# Mutating an antibody Fv against a Flavobacteriaceae Crp/Fnr family transcriptional regulator

The target regulator: MKNLIKYAIKYGLSEDLIQEINLNGKQIEIKKNENILNVGEHSKYIYIVIKGGFISQYFDDNKSKFRTTSFHIDNYHPFMTQPESYFSKKPSDTQIKAFKNSQVIEFHRNTIEKLSLKHKSFDKFCNTHIIEALIFINQIKSKLIGLPKDKLYDYLLEEHGPITKNVPSKYIAEFMGVTPQWLSKIKRTS

The starting antibody: VH: QVQLVQSGAEVKKPGSSVKVSCKASGGSFSDYNLHWVRQAPGQGLEYLGYIFPADSNTNYNEKFKGRVTITADKSTSTAYMELSSLRSEDTAVYYCARDADGLLPNPFAYWGQGTMVTVSS VL: DVVMTQSPLSLPVTLGQPASISCRSSQSLKNWYPTKLLYWFQQRPGQSPRRLIYKASNRDSGVPDRFSGSGSGTDFTLKISRVEAEDVGVYYCMQDLELPFTFGQGTKLEIK

Co-folded model of the target and the binder:
Amino acid sequence: MKNLIKYAIKYGLSEDLIQEINLNGKQIEIKKNENILNVGEHSKYIYIVIKGGFISQYFDDNKSKFRTTSFHIDNYHPFMTQPESYFSKKPSDTQIKAFKNSQVIEFHRNTIEKLSLKHKSFDKFCNTHIIEALIFINQIKSKLIGLPKDKLYDYLLEEHGPITKNVPSKYIAEFMGVTPQWLSKIKRTS
Amino acid sequence: QVQLVQSGAEVKKPGSSVKVSCKASGGSFSDYNLHWVRQAPGQGLEYLGYIFPADSNTNYNEKFKGRVTITADKSTSTAYMELSSLRSEDTAVYYCARDADGLLPNPFAYWGQGTMVTVSS
Amino acid sequence: DVVMTQSPLSLPVTLGQPASISCRSSQSLKNWYPTKLLYWFQQRPGQSPRRLIYKASNRDSGVPDRFSGSGSGTDFTLKISRVEAEDVGVYYCMQDLELPFTFGQGTKLEIK
Repeated sequence: MKNLIKYAIKYGLSEDLIQEINLNGKQIEIKKNENILNVGEHSKYIYIVIKGGFISQYFDDNKSKFRTTSFHIDNYHPFMTQPESYFSKKPSDTQIKAFKNSQVIEFHRNTIEKLSLKHKSFDKFCNTHIIEALIFINQIKSKLIGLPKDKLYDYLLEEHGPITKNVPSKYIAEFMGVTPQWLSKIKRTS
Repeated sequence: QVQLVQSGAEVKKPGSSVKVSCKASGGSFSDYNLHWVRQAPGQGLEYLGYIFPADSNTNYNEKFKGRVTITADKSTSTAYMELSSLRSEDTAVYYCARDADGLLPNPFAYWGQGTMVTVSS
Repeated sequence: DVVMTQSPLSLPVTLGQPASISCRSSQSLKNWYPTKLLYWFQQRPGQSPRRLIYKASNRDSGVPDRFSGSGSGTDFTLKISRVEAEDVGVYYCMQDLELPFTFGQGTKLEIK
């Protein structure tokens, strides 16, 4: 996607290197409600969401249902994996599901590691992105814990508009830890 | 800290080239982007491009692509900006500037003193 | 290219009084993360530019706390709570959303 290329160039990747990276990526289509990663599988890939969006969910044994913990959308937190499974080579305790018809570019772990060893600019790009993602996750986590739920929705609307604009309300409610009815009420008073 | 010291003022004729140097000290040279910016007399700031010295990766403002070349010599911790096919509107002070320390992009934390380039017939 | 528009272009201020400079971008200055990609620079007469504020509201080391930055989306503000004589110069905003980095036209602050 054009915005992904602009992002990579700004962070110091040459056009030639971007072409090399693209040759090593595999474009995959995922239908709405399909999982790209199932619970118990090993995540061997980094995905870049180029169209559509995904939710990460864990299974809540107490309620016998999945709960939504994070979102990956084109042009909004589009780098996607299950980090514990990917980096520590453990089975995933979460699933990753498309909430709409989606397209991703898939990169095997070995490809990412090889490119990082070969190109210092790619290594720096990866490290920068990991740090930005960590800060992003930490900011959301702090608000999720610390804000009253009506203030939390205002925060999402103001600072995380792609979630409120693109994600079905039931997954937003799961993320916030509220009922769909409660979320509908908050939306009317905003 | 980080210091950026540039080469001295230059007077050039139209159609010629100029090469400005920027010597870095007081920090890692190869691990951070080094940028070039210019300022025509009485005008604002205009971005030219950058180099990442570790692998010589460059990007240029499209306005100057084909005329600007940015290079680096890691052994002397020196970056160079060459502008070719000079015109009178290229008369400006040329600055180098470096990102802040750290892994996150944080441009223009350190600036060179500037190099006046005058293009006149 | 992202267009950056500053207001006012000339700002005469009485010593000890507040000053406020506006910067508007042609696009929202957020990337894929909620980082605000707006920077402020000061250029004193005869000197190189100096960065004052990075990522909209963070003061650089050695910048007095009378300087503050705020804003989001397309609208950003630099404030000086009490103008001092050494604050004379030209102030520029800049975006780092995408290359080329682009600057506002500058605001010349003068003591009247």

The site combines the target's helical residues around Tyr7 and Lys10, the adjoining Gly12–Ser14 loop, the Asn75–Phe79 loop, and a helical stretch from Lys120 to Phe136. At the start, CDR-H2 lies across target Gly12 and Ser121, CDR-H3 meets Thr128 and Ile131, CDR-L1 sits around His77, and CDR-L3 faces Lys6 and Lys10.

Antibody residues are labelled heavy or light and numbered sequentially along each chain; residues without either label belong to the target. All structures and binding effects described here are computed, and none has been measured. Each variant is built from and compared with the template, the best design up to that point.

Variant 1. Heavy Asn59→Arg / light Leu97→His underperforms the starting template in silico. In CDR-H2, the arginine keeps the contact with Ile9, reaches Ser14 and hydrogen-bonds to the Leu13 backbone. In CDR-L3, the histidine gives up leucine's faint contact with Lys10. Light Lys30 also loses its salt bridge to Glu159, which may offset the gains.

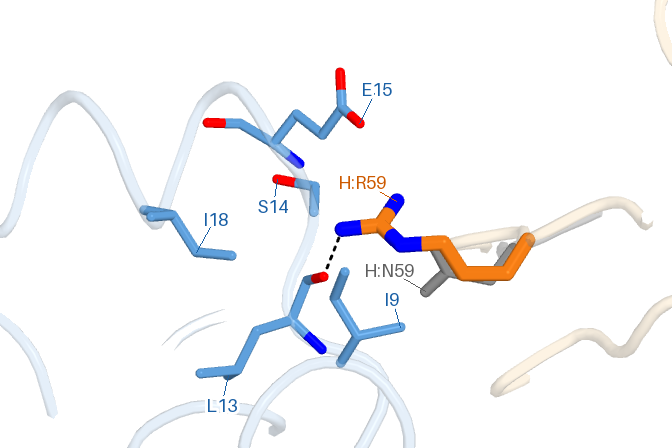
Heavy Asn59→Arg, with the old side chain gray, the new one orange, and target residues including Ile9, Leu13 and Ser14 blue. These views use one predicted model apiece and draw its polar contacts as dashes; only those that persist from model to model count as bonds in the text.

Variant 2. With light Trp32→Phe, computed binding goes up, and this becomes the template. The CDR-L1 phenylalanine keeps tryptophan's contacts with Leu4, Tyr7, Asn75, Pro78 and Phe79, trades Tyr76 for Asn3, and preserves the backbone-to-backbone hydrogen bond with His77. The smaller ring probably fits this largely hydrophobic pocket more comfortably.

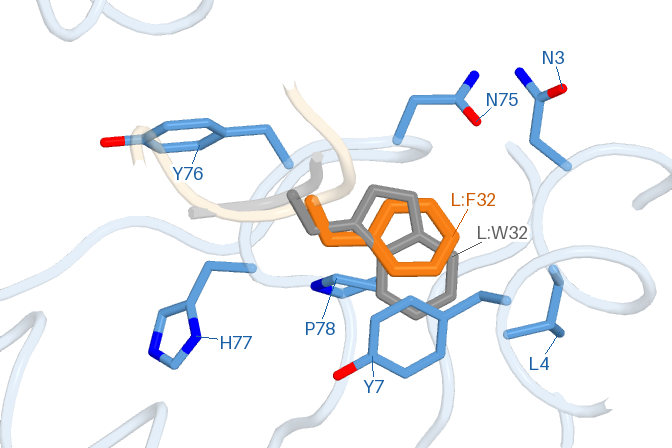
Light Trp32→Phe among target Leu4, Tyr7, Asn75, His77 and Pro78.

Variant 3. Heavy Asn33→Trp / light Tyr33→Asn is predicted to diminish binding. In CDR-H1, tryptophan rests against Tyr11, Gly12 and Lys124, where asparagine only grazes Lys124. In CDR-L1, the new asparagine hydrogen-bonds to His77 and Glu132, but tyrosine's bond to His129 disappears, as does its packing against His77, His129 and Phe136. Either mutation could be responsible.

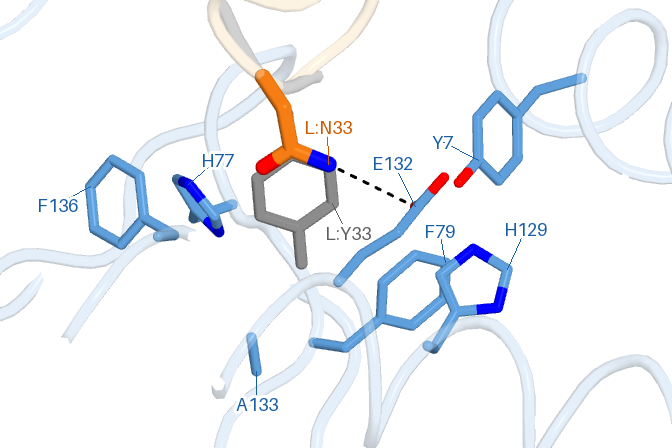
Light Tyr33→Asn with target His77, His129, Glu132 and Phe136.

Variant 4. For heavy Asp55→Ser / heavy Pro105→Gln / light Phe32→Leu, computed binding goes down. Serine loses aspartate's hydrogen bond to the Ser121 backbone. Glutamine in CDR-H3 stays against Tyr11 and bonds to the Lys10 backbone, but both it and heavy Leu104 lose touch with Thr128. Leucine keeps most of the pocket contacts, so the cost may be spread over several small losses.

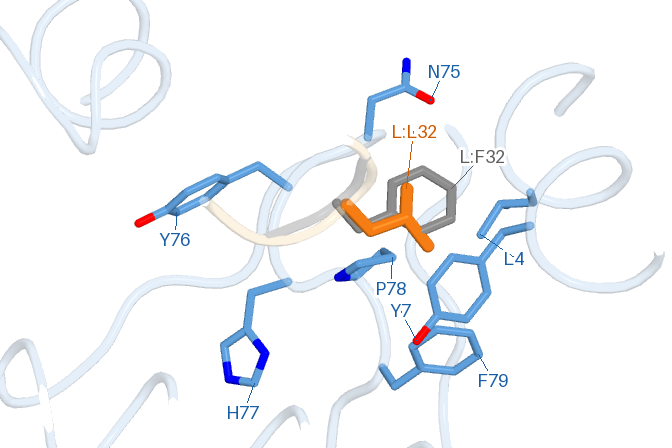
Light Phe32→Leu with target Leu4, Tyr7, Pro78 and Phe79.

Variant 5. Heavy Pro105→Asn / light Asn31→Met / light Tyr33→Asn leaves computed binding about level, and the template stays. Heavy Asn105 keeps Tyr11 but not Thr128, and light Asn33 retains only Phe136. Methionine adds Asn3 to the existing Tyr7 contact, which may partly compensate. Neither the proline nor the tyrosine appears indispensable in this combination.

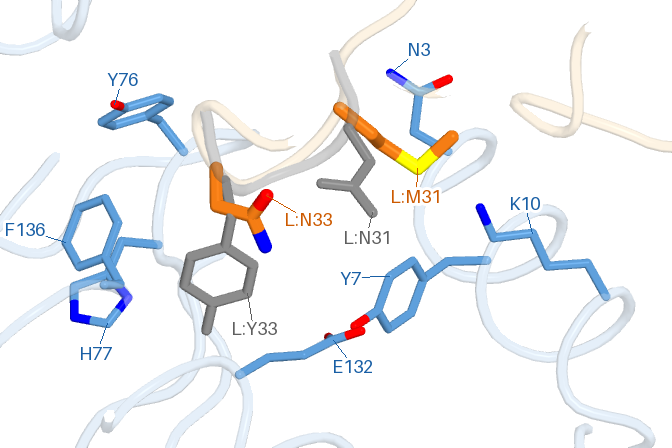
Light Tyr33→Asn / light Asn31→Met with target Asn3, Tyr7, His77 and Phe136.

Variant 6. Light Phe32→Ser is predicted to be harmful. Serine keeps the backbone bond to His77 and touches Asn75 and Tyr76, but no longer reaches Leu4, Tyr7, Pro78 or Phe79. Neighbouring light Tyr33 also loses its His77 hydrogen bond and Phe136 contact. This lone mutation suggests that the ring both fills the pocket and steadies the loop.

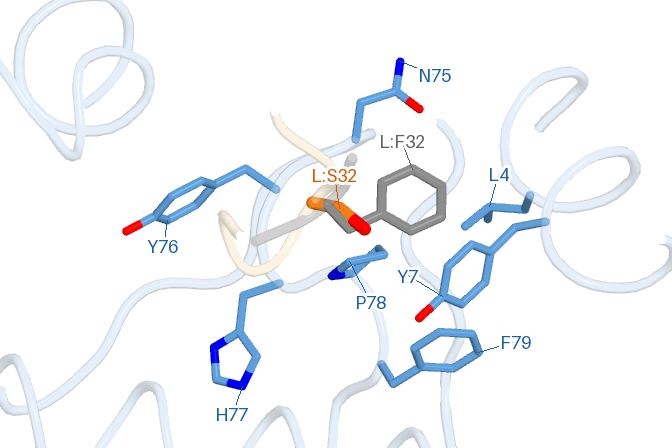
Light Phe32→Ser with target Leu4, Tyr7, Asn75, Tyr76 and His77.

Variant 7. Heavy Asn33→Phe / light Asn31→Phe outperforms the template in silico, and both mutations are carried forward. Heavy Phe33 turns a marginal touch on Lys124 into packing against Gly12 and Lys124. Light Phe31 extends from Tyr7 to Asn3 and Lys6. Aromatic rings can lie against exposed backbone and the hydrocarbon part of lysine, which plausibly explains the gain, though their shares cannot be separated.

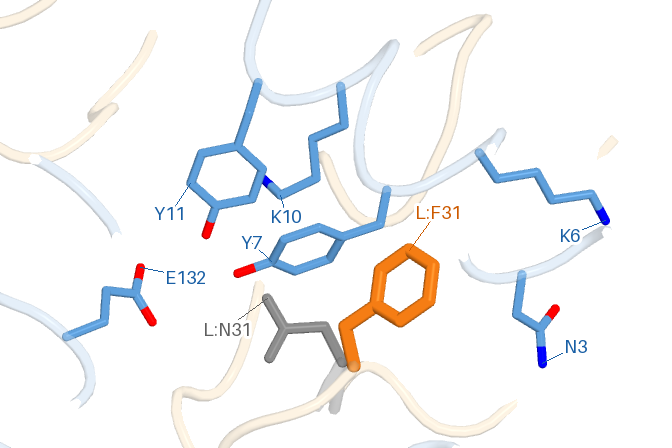
Light Asn31→Phe beside target Asn3, Lys6 and Tyr7.

Variant 8. With heavy Asp55→Glu / heavy Asn57→Trp / light Asp96→Gly, computed binding goes down sharply. In the template, the two CDR-H2 residues form a hydrogen-bond network with Gly12, Lys120 and Ser121. Their larger replacements touch the target but make none of those bonds. Glycine keeps the backbone bond to Lys10 while giving up the salt bridge, so both chains lose polar contacts.

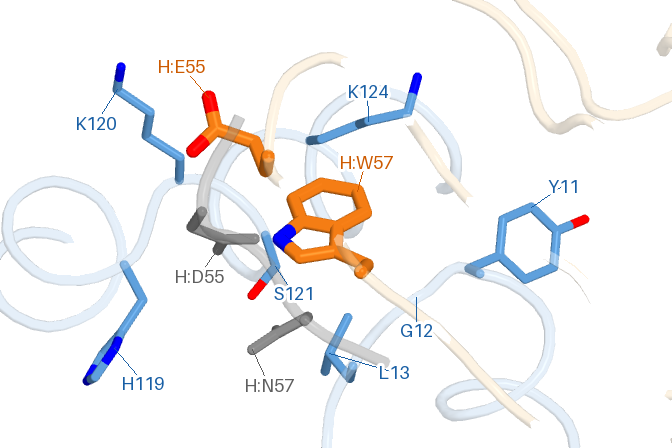
Heavy Asn57→Trp / heavy Asp55→Glu with target Gly12, Lys120, Ser121 and Lys124.

Variant 9. Heavy Leu104→Ile / light Phe32→Tyr / light Leu37→Tyr is predicted to be harmless but no better, and is not kept. Light Tyr32 reproduces phenylalanine's contacts, consistent with a pocket that accepts either ring. Isoleucine holds Ile131 and exchanges Glu132 for Thr128. Light Tyr37 only brushes Lys10 and Tyr11, whereas leucine rests against Lys10.

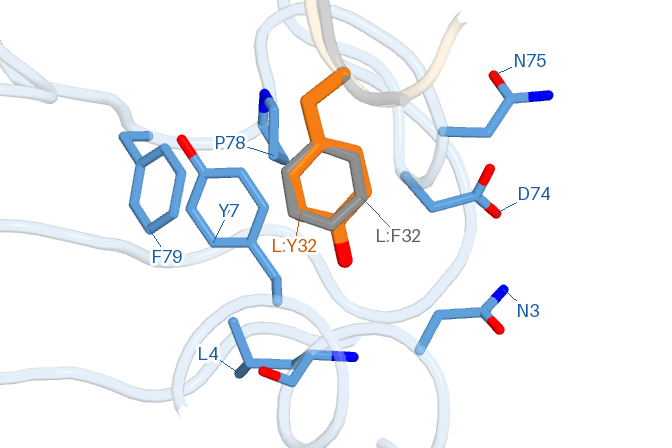
Light Phe32→Tyr among target Leu4, Tyr7, Asn75, Pro78 and Phe79.

Variant 10. Heavy Asp55→Glu / light Phe32→Ser / light Tyr33→Phe underperforms by a wide margin in silico. Serine vacates the pocket, leaving just the backbone bond to His77. Light Phe33 preserves much of tyrosine's packing but, lacking the hydroxyl, loses its hydrogen bond to His77. Glutamate maintains aspartate's bonds to Lys120 and Ser121, so the empty pocket is the most visible loss.

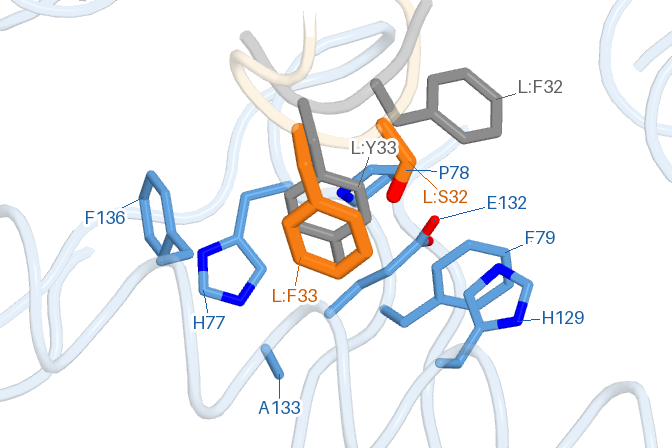
Light Tyr33→Phe / light Phe32→Ser with target His77, Phe79, Glu132 and Phe136.

Variant 11. Heavy Asn57→Tyr is predicted to diminish binding greatly. Asparagine bridges two parts of the target by hydrogen-bonding to the Gly12 backbone and to Ser121. Tyrosine still touches Ser14 and finds a bond to His119, but the bridge is gone. Together with the tryptophan in variant 8, this suggests that the position needs a short polar side chain.

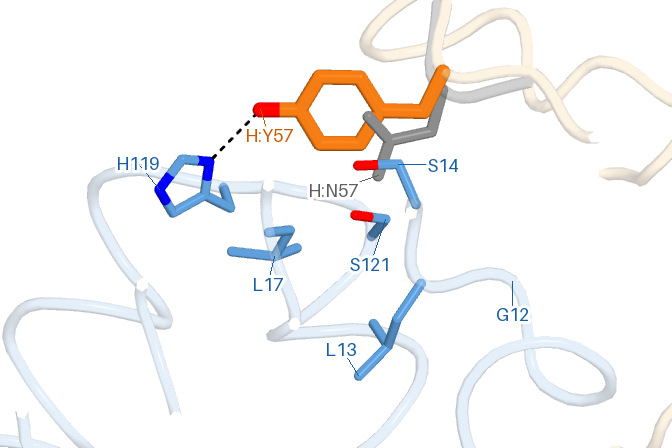
Heavy Asn57→Tyr with target Gly12, Ser14, His119 and Ser121.

Variant 12. After heavy Ser28→Thr / light Leu97→Thr, computed binding is essentially unchanged, and the template stands. Heavy position 28 has no stable target contact with either side chain, and light position 97 only skims Lys10 before and after. Such peripheral positions probably have little to gain or lose from these substitutions.

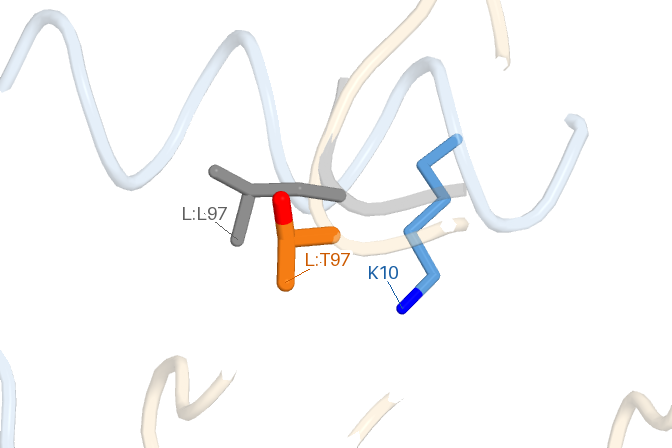
Light Leu97→Thr near target Lys10.

Variant 13. Heavy Asp55→Glu / light Phe32→Ser is predicted to be very harmful. Serine again abandons the pocket, so the light Tyr33 mutation of variant 10 is not needed for a large loss. Glutamate keeps its hydrogen bonds and adds His119, but nearby heavy Asn57 stops resting against Ser14 and Ser121. The drop exceeds that for serine alone in variant 6, hinting at a cost from the longer acid, although the templates differ.

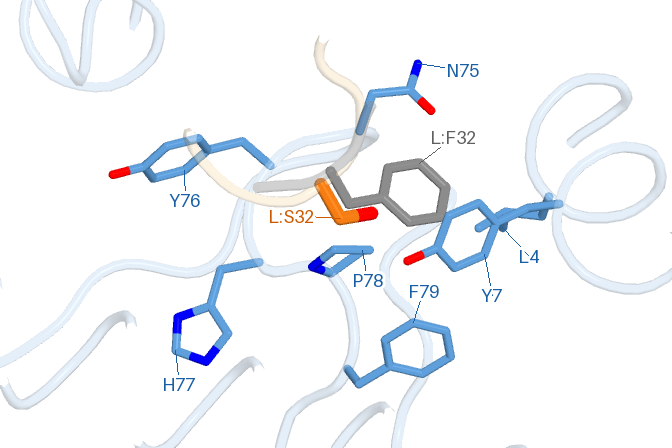
Light Phe32→Ser with target Leu4, Tyr7, His77, Pro78 and Phe79.

Variant 14. With light Leu37→Lys, computed binding goes down. This CDR-L1 leucine lies against Lys10, and its replacement puts a positive charge close to that target lysine. Repulsion is the likely cause, since the uncharged tyrosine in variant 9 also loosens this contact without a net penalty.

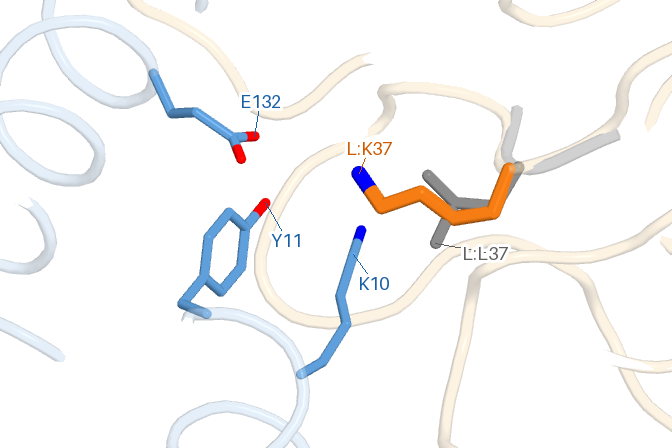
Light Leu37→Lys with target Lys10, Tyr11 and Glu132.

Variant 15. Heavy Tyr50→Leu / light Leu37→Ile underperforms in silico. The CDR-H2 tyrosine sits against Gly12 and hydrogen-bonds to the backbones of Ile9 and Gly12. Leucine's side chain cannot make those bonds and hardly reaches Gly12, while isoleucine largely withdraws from Lys10. Both losses may contribute.

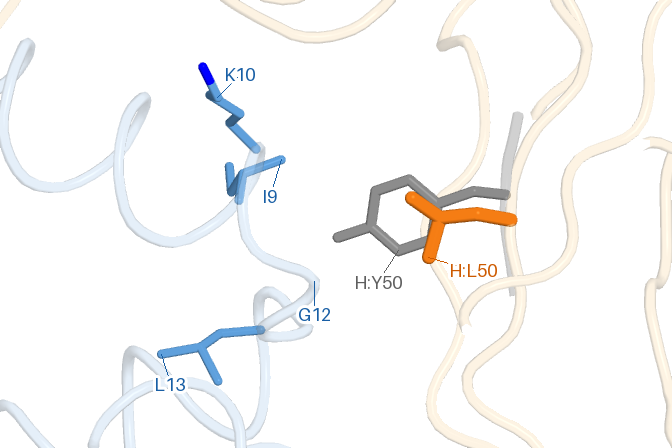
Heavy Tyr50→Leu with target Ile9, Lys10, Gly12 and Leu13.

Variant 16. Heavy Ala100→Asp / light Lys30→Arg / light Leu97→Thr is predicted to boost binding, and all three mutations are kept. Arginine settles against Pro162, where lysine only grazes Glu159. Elsewhere, light Pro34 gains Tyr76, heavy Leu103 gains Asn127, and the heavy Asp31 backbone bonds to Lys124. Heavy position 100 still has no stable target contact and light position 97 remains marginal, so direct contacts do not explain any part they play.

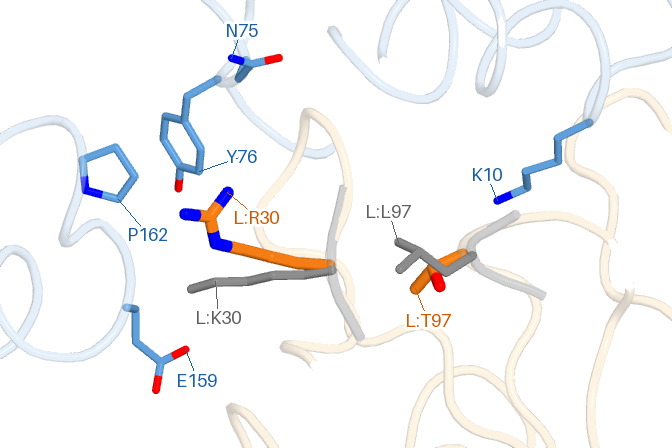
Light Lys30→Arg / light Leu97→Thr with target Lys10, Glu159 and Pro162.

Variant 16 is the best design overall and far outperforms the starting antibody in silico. It carries heavy Asn33→Phe / heavy Ala100→Asp / light Lys30→Arg / light Asn31→Phe / light Trp32→Phe / light Leu97→Thr, and its interface is predicted with confidence.

The final antibody: VH: QVQLVQSGAEVKKPGSSVKVSCKASGGSFSDYFLHWVRQAPGQGLEYLGYIFPADSNTNYNEKFKGRVTITADKSTSTAYMELSSLRSEDTAVYYCARDDDGLLPNPFAYWGQGTMVTVSS VL: DVVMTQSPLSLPVTLGQPASISCRSSQSLRFFYPTKLLYWFQQRPGQSPRRLIYKASNRDSGVPDRFSGSGSGTDFTLKISRVEAEDVGVYYCMQDTELPFTFGQGTKLEIK

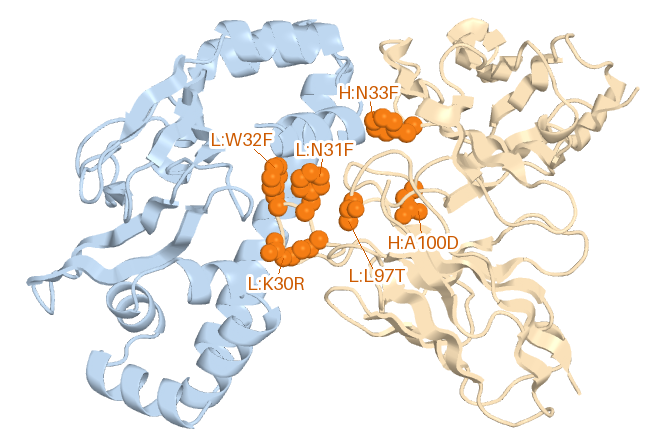
The whole final complex, with the target pale blue, the antibody pale orange, and side chains that differ from the start as orange spheres.

Against this target, the predictions favor an aromatic CDR-L1. Light position 32 should fill the pocket formed by Leu4, Tyr7, Pro78 and Phe79 while its backbone pairs with His77. Phenylalanine is preferred there to tryptophan, and tyrosine appears tolerated. Phenylalanines at light 31 and heavy 33 are favored as a pair. Light Tyr33 offers both packing and hydrogen bonds around His77 and His129, although its loss can apparently be offset. Light Arg30, heavy Asp100 and light Thr97 are supported only as a set.

In CDR-H2, the predictions favor closely fitted polar groups: asparagine at heavy 57 to link Gly12 with Ser121 and, less certainly, aspartate at heavy 55 and tyrosine at heavy 50 to engage exposed backbone. Nonpolar CDR-H3 residues cover Thr128 and Ile131, while Lys10 suits leucine at light 37 and an acidic partner at light 96. The changes to avoid are a bulky ring at heavy 57, serine at light 32, a positive charge at light 37, and probably a longer acid at heavy 55.